Mutating an antibody Fv against a TfoX/Sxy family protein

The surface this antibody covers is mostly helical, with a few loop residues, and mixes acidic side chains with aliphatic and aromatic ones. It belongs to a TfoX/Sxy family protein from Hyphomonadaceae, of which the sequence below may be a single domain.

Target sequence: MTKQDNPFHTYVEDLFANLGRIRIRKMFGGAGVYSGEDMFALIDQDQIYVKSDDALKADLVDEGGQPFEWTNPNTGKTITMSYVSLPVNALDDRDEASGWARKALDVAVQARRAKVKSPRRTTF

Starting antibody: VH: EVQLVESGGGVVQPGRSLRLSCAASGFTPSDYVMHWVRQAPGRGLEWVAVIFRYFGLPHYVDSVKGRFTISRDNSKNTLYLQMNSLRAEDTAVYFCASDPSRGKIYFYYWGQGTLVTVSS VL: DIQMTQSPSSLSASVGDRVTITCRASQSISKKLNWYQQKPGKAPNLLIFAATKLQSGVPSRFSGSGSGTEFTLTISSLQPEDFAAYYCLQIHQLPLTFGQGTRLEIK

Here is the predicted structure of the unmutated complex.
């Protein structure tokens, strides 16, 4: 793991400090945020999106979060991903941000466990 | 007692730069979210920019992105707005404001404002 | 961006009148709306936060209601000091956006 001088990644590490050890890994067009093997958040254009199921998405949207949309550059199609941005009041509050991140990590852990136990089962 | 006092307003020509200051007393600015809000003469309020307590996370209204920079110097308890490439539509009274409670009340404390006039 | 549409833009009323100012959001903002009063030459003052909650020191003739997309500020019996401009502000998402304001003038 290479510690690099990216101000936004440093900010994200500080913001989620109450979650414990996390890793930020550069990805296509952005970065993924991990606890162990579980990606619970992503970074795109200096915005933070946390992994969400339907219930967490509803809670985040009610607090001002916006679902992450990705547009395929080749087709022009837009899809809504299972990630939702952090609410404004969490962007400057470690306890609020880590609270949302812990819920997102639980979603990511449950998704990984569901794949191991029953890989053919899909709930989209 | 919390006080916010803006300064640095004046008359400037289009394309010029100006730096506004907001001196804070009665609290430590690094413990608060700080904003700039402007009001054109005879017009409504417009939010301009925010700086959070964490270094390097400012946000701006689209009309000022790339031209304005919000910053602070915690050693001087002072908030700044660096305004470059000024336009006539930037003419306004500029207020600084603080958010004393996380996530509940925005713009609880206000300064008196400082007038910026951009005209030839 | 969330557009806030405030009505009326101006209003003439007499002392003792009940007045109602409305603010409509272009999308749901839950209860993340504040109301401000601004007197000429002065900074705004917070009246109502979280759509319905009265700020400390604000007279009880002021009240707020609404959730989602429709919000109302009511002054139950207008006093001479209430002639001012009034603004709503959504705090749901960045950028933060004000309504265009309502000027309340003496009739």
């Amino acid at each position: 793991m290479t510690k690099q001088d990216n101000p936004f990644h440093t900010y994200v590490e500080d913001l989620f400090a109450n979650l414990g050890r996390i890793r930020i890994r550069k990805m296509f067009g952005g970065a993924g945020v991990y606890s162990g093997e579980d990606m619970f958040a992503l970074i795109d254009q200096d915005q933070i999106y946390v992994k969400s199921d339907d219930a967490l998405k509803a809670d985040l949207v009610d607090e001002g979060g916006q679902p992450f949309e990705w547009t395929n550059p080749n087709t022009g199609k837009t899809i809504t991903m299972s990630y939702v941005s952090l609410p404004v009041n969490a962007l400057d509050d470690r306890d609020e941000a880590s609270g949302w991140a812990r819920k997102a990590l639980d979603v990511a852990v449950q998704a990984r466990r569901a794949k191991v136990k029953s890989p053919r089962r899909t709930t989209f | 007692e919390v006080q916010l006092v803006e300064s640095g307003g004046g008359v400037v020509q289009p394309g010029r730069s100006l730096r506004l200051s907001c001196a804070a007393s009665g609290f430590t600015p690094s413990d608060y979210v700080m904003h700039w809000v402007r009001q054109a003469p005879g017009r409504g309020l417009e939010w301009v920019a925010v700086i959070f307590r964490y270094f390097g996370l400012p946000h701006y209204v689209d009309s000022v992105k790339g031209r304005f920079t919000i910053s602070r110097d915690n050693s001087k308890n002072t908030l700044y707005l660096q305004m470059n490439s000024l336009r006539a539509e930037d003419t306004a009274v500029y207020f600084c404001a603080s958010d004393p409670s996380r996530g509940k009340i925005y713009f609880y404390y206000w300064g008196q404002g400082t007038l910026v006039t951009v005209s030839s | 961006d969330i557009q806030m549409t405030q009505s009326p833009s101006s209003l003439s009323a007499s002392v003792g009148d009940r007045v109602t100012i409305t603010c409509r959001a272009s999308q749901s903002i839950s209860k993340k709306l504040n109301w401000y009063q601004q007197k000429p030459g002065k900074a705004p003052n917070l009246l109502i936060f979280a759509a319905t909650k009265l700020q400390s020191g604000v007279p009880s003739r002021f009240s707020g209601s609404g959730s989602g997309t429709e919000f109302t500020l009511t002054i139950s019996s207008l006093q001479p000091e209430d002639f001012a401009a009034y603004y709503c502000l959504q705090i749901h998402q960045l950028p933060l956006t004000f309504g265009q304001g309502t000027r309340l003038e003496i009739k």

All structures and outcomes here come from computation, and none was measured in an experiment. Numbering runs sequentially along each chain. Each mutant is made from, and compared with, the baseline, meaning the best design so far.

1. What does heavy-chain Y54F+R102H, in CDR-H2 and CDR-H3, do to the starting antibody? Prediction: The pair is expected to be helpful and becomes the baseline. The starting antibody has no reliable placement on the target, whereas in the mutant heavy-chain Phe54 rests against target Asp92 and hydrogen-bonds to it through the backbone. Heavy-chain His102 makes no lasting contact. Phe54 is the one at the interface, but either mutation could account for the gain.

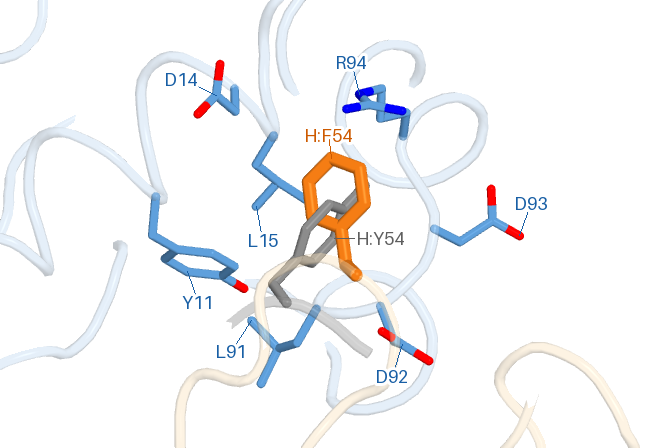
Heavy-chain Y54F near target Tyr11, Leu91, Asp92 and Arg94, with the old side chain gray, the new one orange and the target's residues blue. Only one of the repeated predictions is pictured each time, with dashes for its possible hydrogen bonds; the discussion ignores those that don't recur across predictions.

2. How does heavy-chain F52P+F54S+G103R fare? Prediction: Modelled affinity is much lower, and the baseline stays. In the baseline, heavy-chain Phe52 lies against target Leu91 and Asp92, heavy-chain Phe54 also meets Asp92, and heavy-chain Gly103 grazes target Asn89. The mutant cannot be placed with confidence. Stripping two aromatic rings from CDR-H2 is a plausible cause, though proline's rigidity or arginine's bulk may contribute.

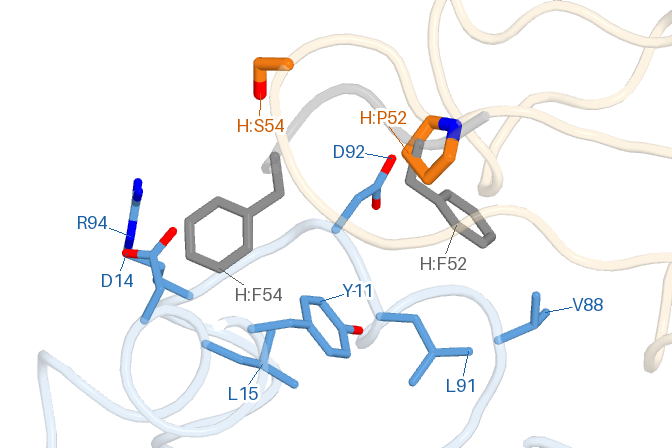
Heavy-chain F52P+F54S with target Tyr11, Val88, Leu91 and Asp92.

3. What about heavy-chain F52L+I105V? Prediction: This mutant is expected to be harmful and is dropped. Its position on the target becomes uncertain. Heavy-chain Ile105 in CDR-H3 has no steady contact to lose, so suspicion falls on heavy-chain Leu52, which may not cover target Leu91 and Asp92 as the broad ring does.

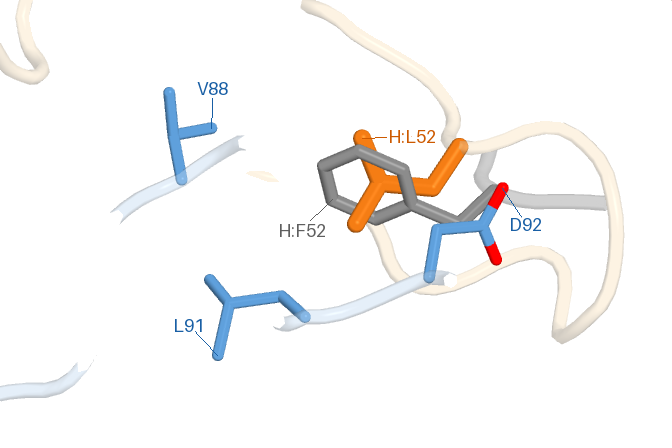
Heavy-chain F52L beside target Val88, Leu91 and Asp92.

4. What does heavy-chain F52N do alone? Prediction: Computed affinity is lower, so heavy-chain Phe52 stays. With a small polar amide replacing the ring against target Leu91 and Asp92, the antibody again lacks a dependable placement. This mutant isolates the position and suggests that its large nonpolar surface matters.

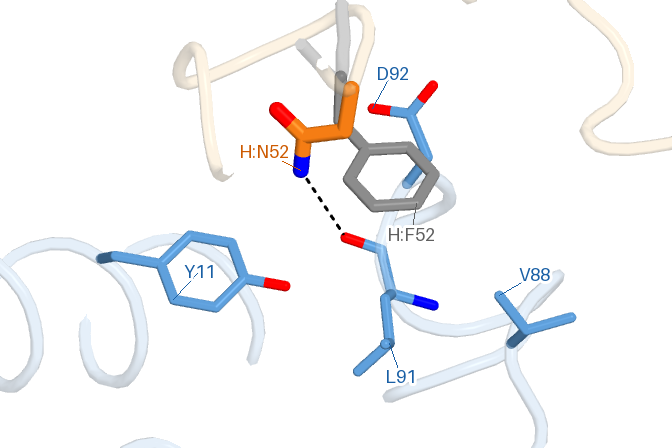
Heavy-chain F52N with target Tyr11, Val88, Leu91 and Asp92.

5. What follows from heavy-chain R53K in CDR-H2? Prediction: Modelled affinity is higher, and the mutation is carried forward. Heavy-chain Arg53 makes both a backbone hydrogen bond and a salt bridge to target Asp92, while lysine keeps only the hydrogen bond. Elsewhere, light-chain His92 comes to rest on target Glu63. The salt bridge appears dispensable, although the contacts do not fully explain the gain.

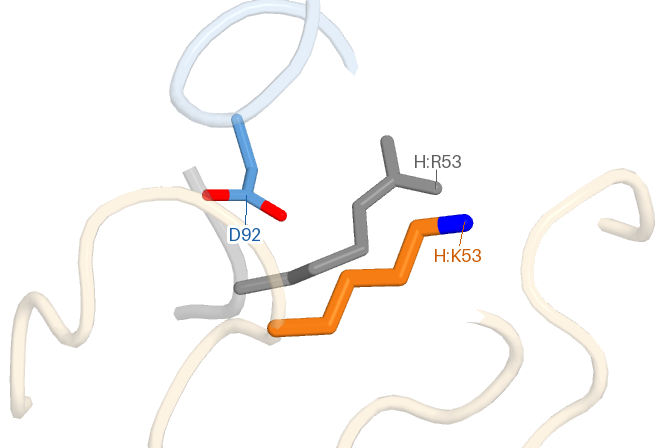
Heavy-chain R53K next to target Asp92.

6. How does heavy-chain F54K + light-chain K32Y compare? Prediction: The combination is expected to be harmful and is not kept. Heavy-chain Lys54 retains the contacts with target Asp92. In CDR-L1, light-chain Tyr32 still touches and hydrogen-bonds to target Glu63, but cannot form lysine's salt bridge. Heavy-chain Phe55 leaves target Leu15, and light-chain Gln93 loses its hydrogen bond to the backbone of target Gly64. New packing of heavy-chain Ile105 against target Val88 apparently does not compensate, and either mutation may be responsible.

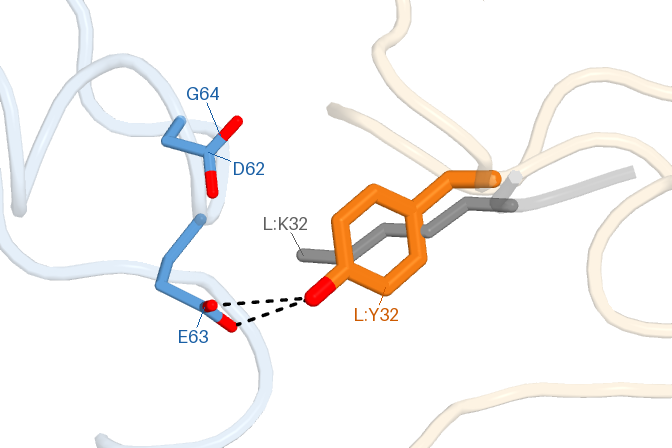
Light-chain K32Y with target Asp62, Glu63 and Gly64.

7. What is the effect of heavy-chain F54L? Prediction: It is expected to be harmless, with about the same modelled affinity, and the baseline is unchanged. Heavy-chain Leu54 keeps the backbone hydrogen bond to target Asp92, while its packing shifts from that residue to target Arg94. Light-chain Gln93 loses a hydrogen bond to target Gln66. A backbone bond needs no aromatic ring, which may explain the tolerance.

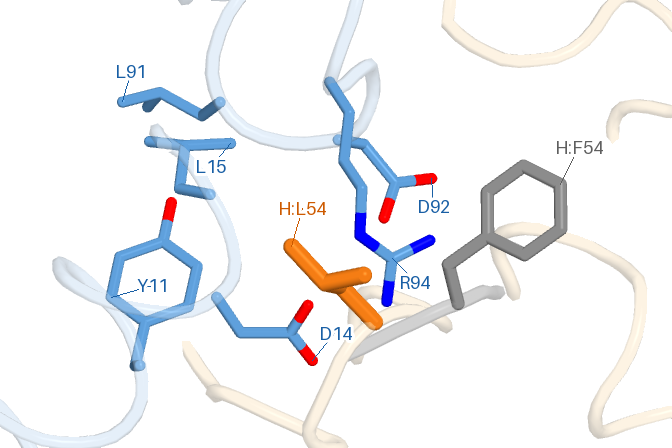
Heavy-chain F54L among target Tyr11, Leu91, Asp92 and Arg94.

8. What happens with heavy-chain F55L + light-chain L94Y? Prediction: Computed affinity is far lower, and both mutations are discarded. In the baseline, heavy-chain Phe55 nestles among target Tyr11, Asp14, Leu15, Asp92 and Arg94, while light-chain Leu94 in CDR-L3 meets target Val88. No reliable complex emerges for the mutant. Shrinking the first side chain may leave a gap, and enlarging the second may cause crowding, but the two effects cannot be separated.

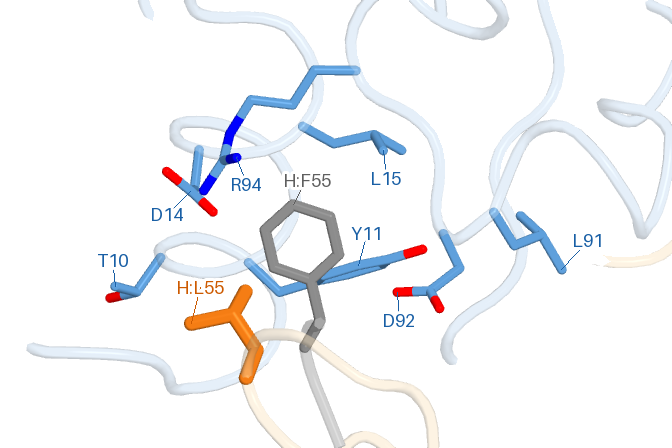
Heavy-chain F55L with target Tyr11, Asp14, Leu15, Asp92 and Arg94.

9. Where does heavy-chain F54I + light-chain K32H+L96F lead? Prediction: Together these are expected to be helpful, giving a new baseline. Heavy-chain Ile54 preserves the packing and backbone hydrogen bond at target Asp92. Light-chain His32 stays against target Glu63 without lysine's salt bridge or hydrogen bond, and heavy-chain Phe52 loses touch with target Leu91. Light-chain Phe96 reaches target Val88, where leucine makes no steady contact. That added hydrophobic packing may outweigh the losses, though it is not tested alone.

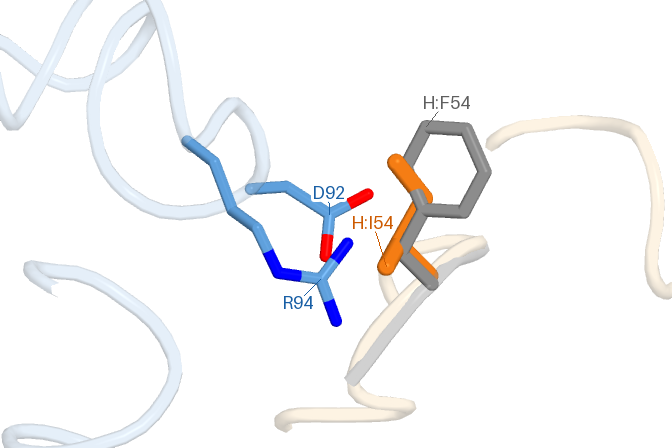
Heavy-chain F54I beside target Asp92 and Arg94.

10. What does light-chain S30E in CDR-L1 do? Prediction: Modelled affinity is lower, so serine remains. Light-chain Ser30 only brushes target Asp62. The longer glutamate presses against it and brings two negative charges close together, so repulsion probably costs more than the packing provides.

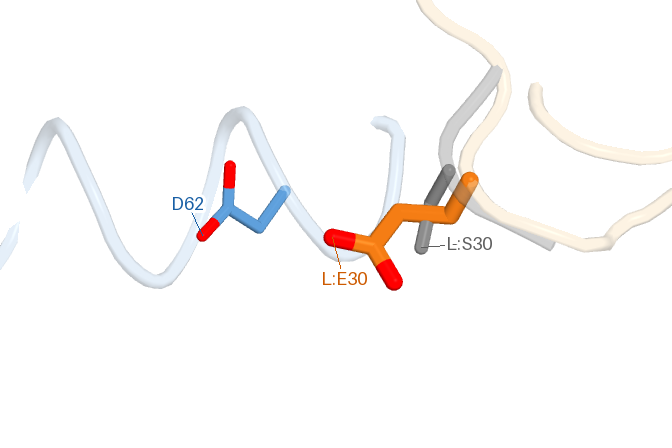
Light-chain S30E next to target Asp62.

11. How does heavy-chain K53R + light-chain L94D turn out? Prediction: The pair is expected to be very harmful, and the baseline holds. Heavy-chain Arg53 adds a salt bridge, a hydrogen bond and packing at target Asp92. Heavy-chain Ile54 gains target Tyr11 and Arg94, and heavy-chain Phe55 trades target Asp14 for Pro7. Light-chain Asp94, however, scarcely reaches target Val88. Replacing leucine's hydrophobic contact with a carboxylate on an acidic surface is a likely cost, but arginine also fares worse than lysine in mutant 5 and may share the blame.

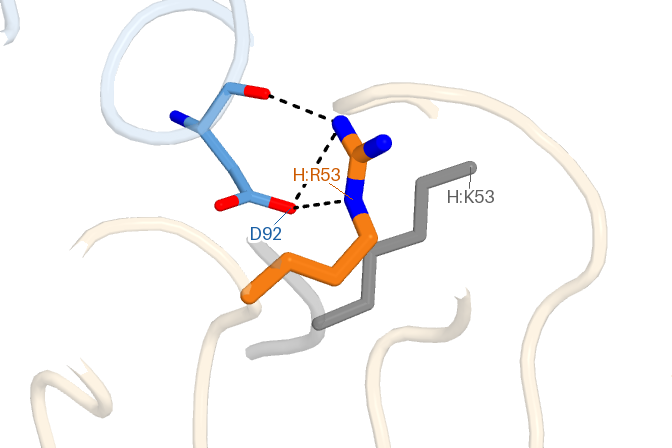
Heavy-chain K53R with target Asp92.

12. What comes of heavy-chain V33A+K104R, in CDR-H1 and CDR-H3? Prediction: Computed affinity is higher, and both mutations join the baseline. Heavy-chain Ala33 lightly touches target Asp92, where valine has no steady contact, and heavy-chain Arg104 gives up lysine's faint contact with target Asn89. In CDR-H2, heavy-chain Phe52, Lys53 and Ile54 gain packing against target Leu91, Asp92 and Tyr11 respectively, while heavy-chain Phe55 leaves target Asp14. The benefit may therefore be indirect, through a closer seating of that loop.

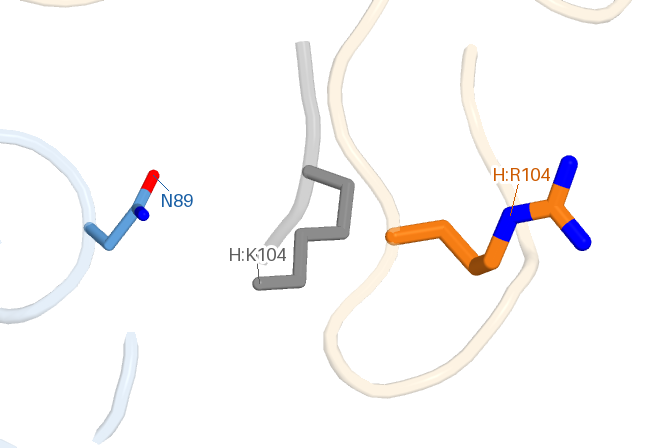
Heavy-chain K104R with target Asn89.

13. What is the result of light-chain S30G+H32Y+F96G? Prediction: This set is expected to be strongly harmful and is set aside. Light-chain Tyr32 adds a hydrogen bond to target Glu63, but the glycines give up the light touch on target Asp62 and the packing on target Val88. Light-chain Gln93 also loses its contacts with target Gly64 and Gln66. The missing ring and more flexible loops are both plausible causes.

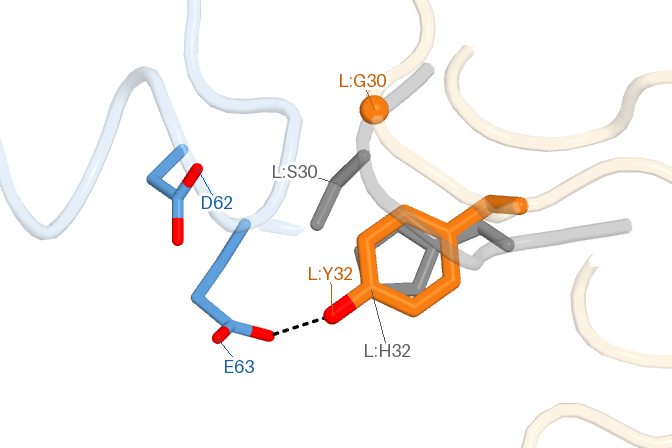
Light-chain S30G+H32Y near target Asp62 and Glu63.

14. How does light-chain L94V+F96Y fare? Prediction: Modelled affinity is much lower, leaving the baseline in place. Light-chain Val94 still meets target Val88, but light-chain Tyr96 hardly does, perhaps because its hydroxyl suits that nonpolar spot poorly. Heavy-chain Phe52 loses target Leu91, and heavy-chain Ile54 loses target Tyr11 and Asp93. Light-chain Ser30 and Gln93 gain hydrogen bonds to target Asp62 and Gln66, and heavy-chain Phe55 regains target Asp14, apparently without making up the difference.

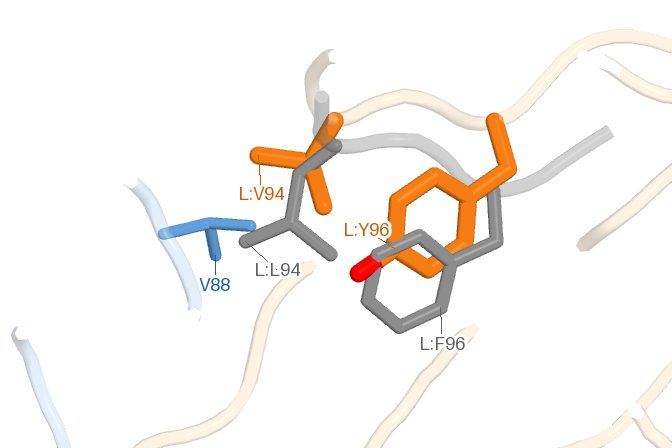
Light-chain L94V+F96Y beside target Val88.

The best design overall is mutant 12, with a confidently modelled interface and far higher predicted affinity than the start. It carries heavy-chain V33A+R53K+Y54I+R102H+K104R and light-chain K32H+L96F.

Final antibody: VH: EVQLVESGGGVVQPGRSLRLSCAASGFTPSDYAMHWVRQAPGRGLEWVAVIFKIFGLPHYVDSVKGRFTISRDNSKNTLYLQMNSLRAEDTAVYFCASDPSHGRIYFYYWGQGTLVTVSS VL: DIQMTQSPSSLSASVGDRVTITCRASQSISKHLNWYQQKPGKAPNLLIFAATKLQSGVPSRFSGSGSGTEFTLTISSLQPEDFAAYYCLQIHQLPFTFGQGTRLEIK

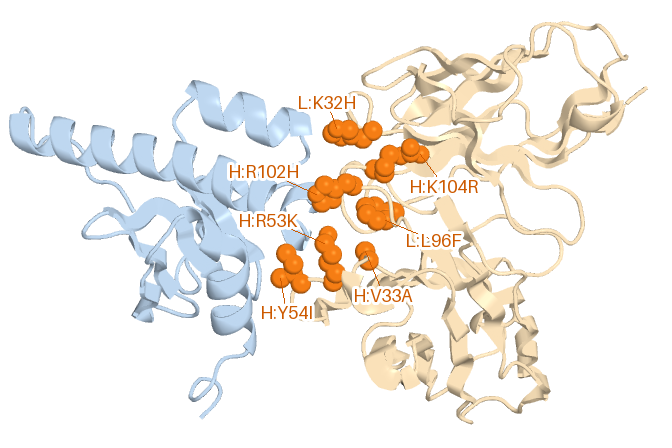
The whole final complex, with the target pale blue, the antibody pale orange and the side chains that differ from the start as orange spheres.

What does this target want from a binder? The predictions favor a largely hydrophobic CDR-H2 that holds target Asp92 through backbone hydrogen bonds from heavy-chain positions 53 and 54. Lysine is preferred to arginine at the first, and phenylalanine, leucine or isoleucine can serve at the second. Heavy-chain Phe52 supplies a ring against target Leu91 and Asp92, while heavy-chain Phe55 and Leu57 cover the target helix from Pro7 to Tyr11.

On the other chain, the predictions favor nonpolar light-chain Leu94 and Phe96 against target Val88, with light-chain His32, His92 and Gln93 lining target Glu63, Gly64 and Gln66. They argue against losing the ring of heavy-chain Phe52 or placing an acid beside target Asp62. From combined mutations only, they also discourage shrinking heavy-chain Phe55 and putting polar or smaller residues against target Val88. Extra salt bridges and hydrogen bonds do not raise predicted affinity in the mutants that give up this hydrophobic packing.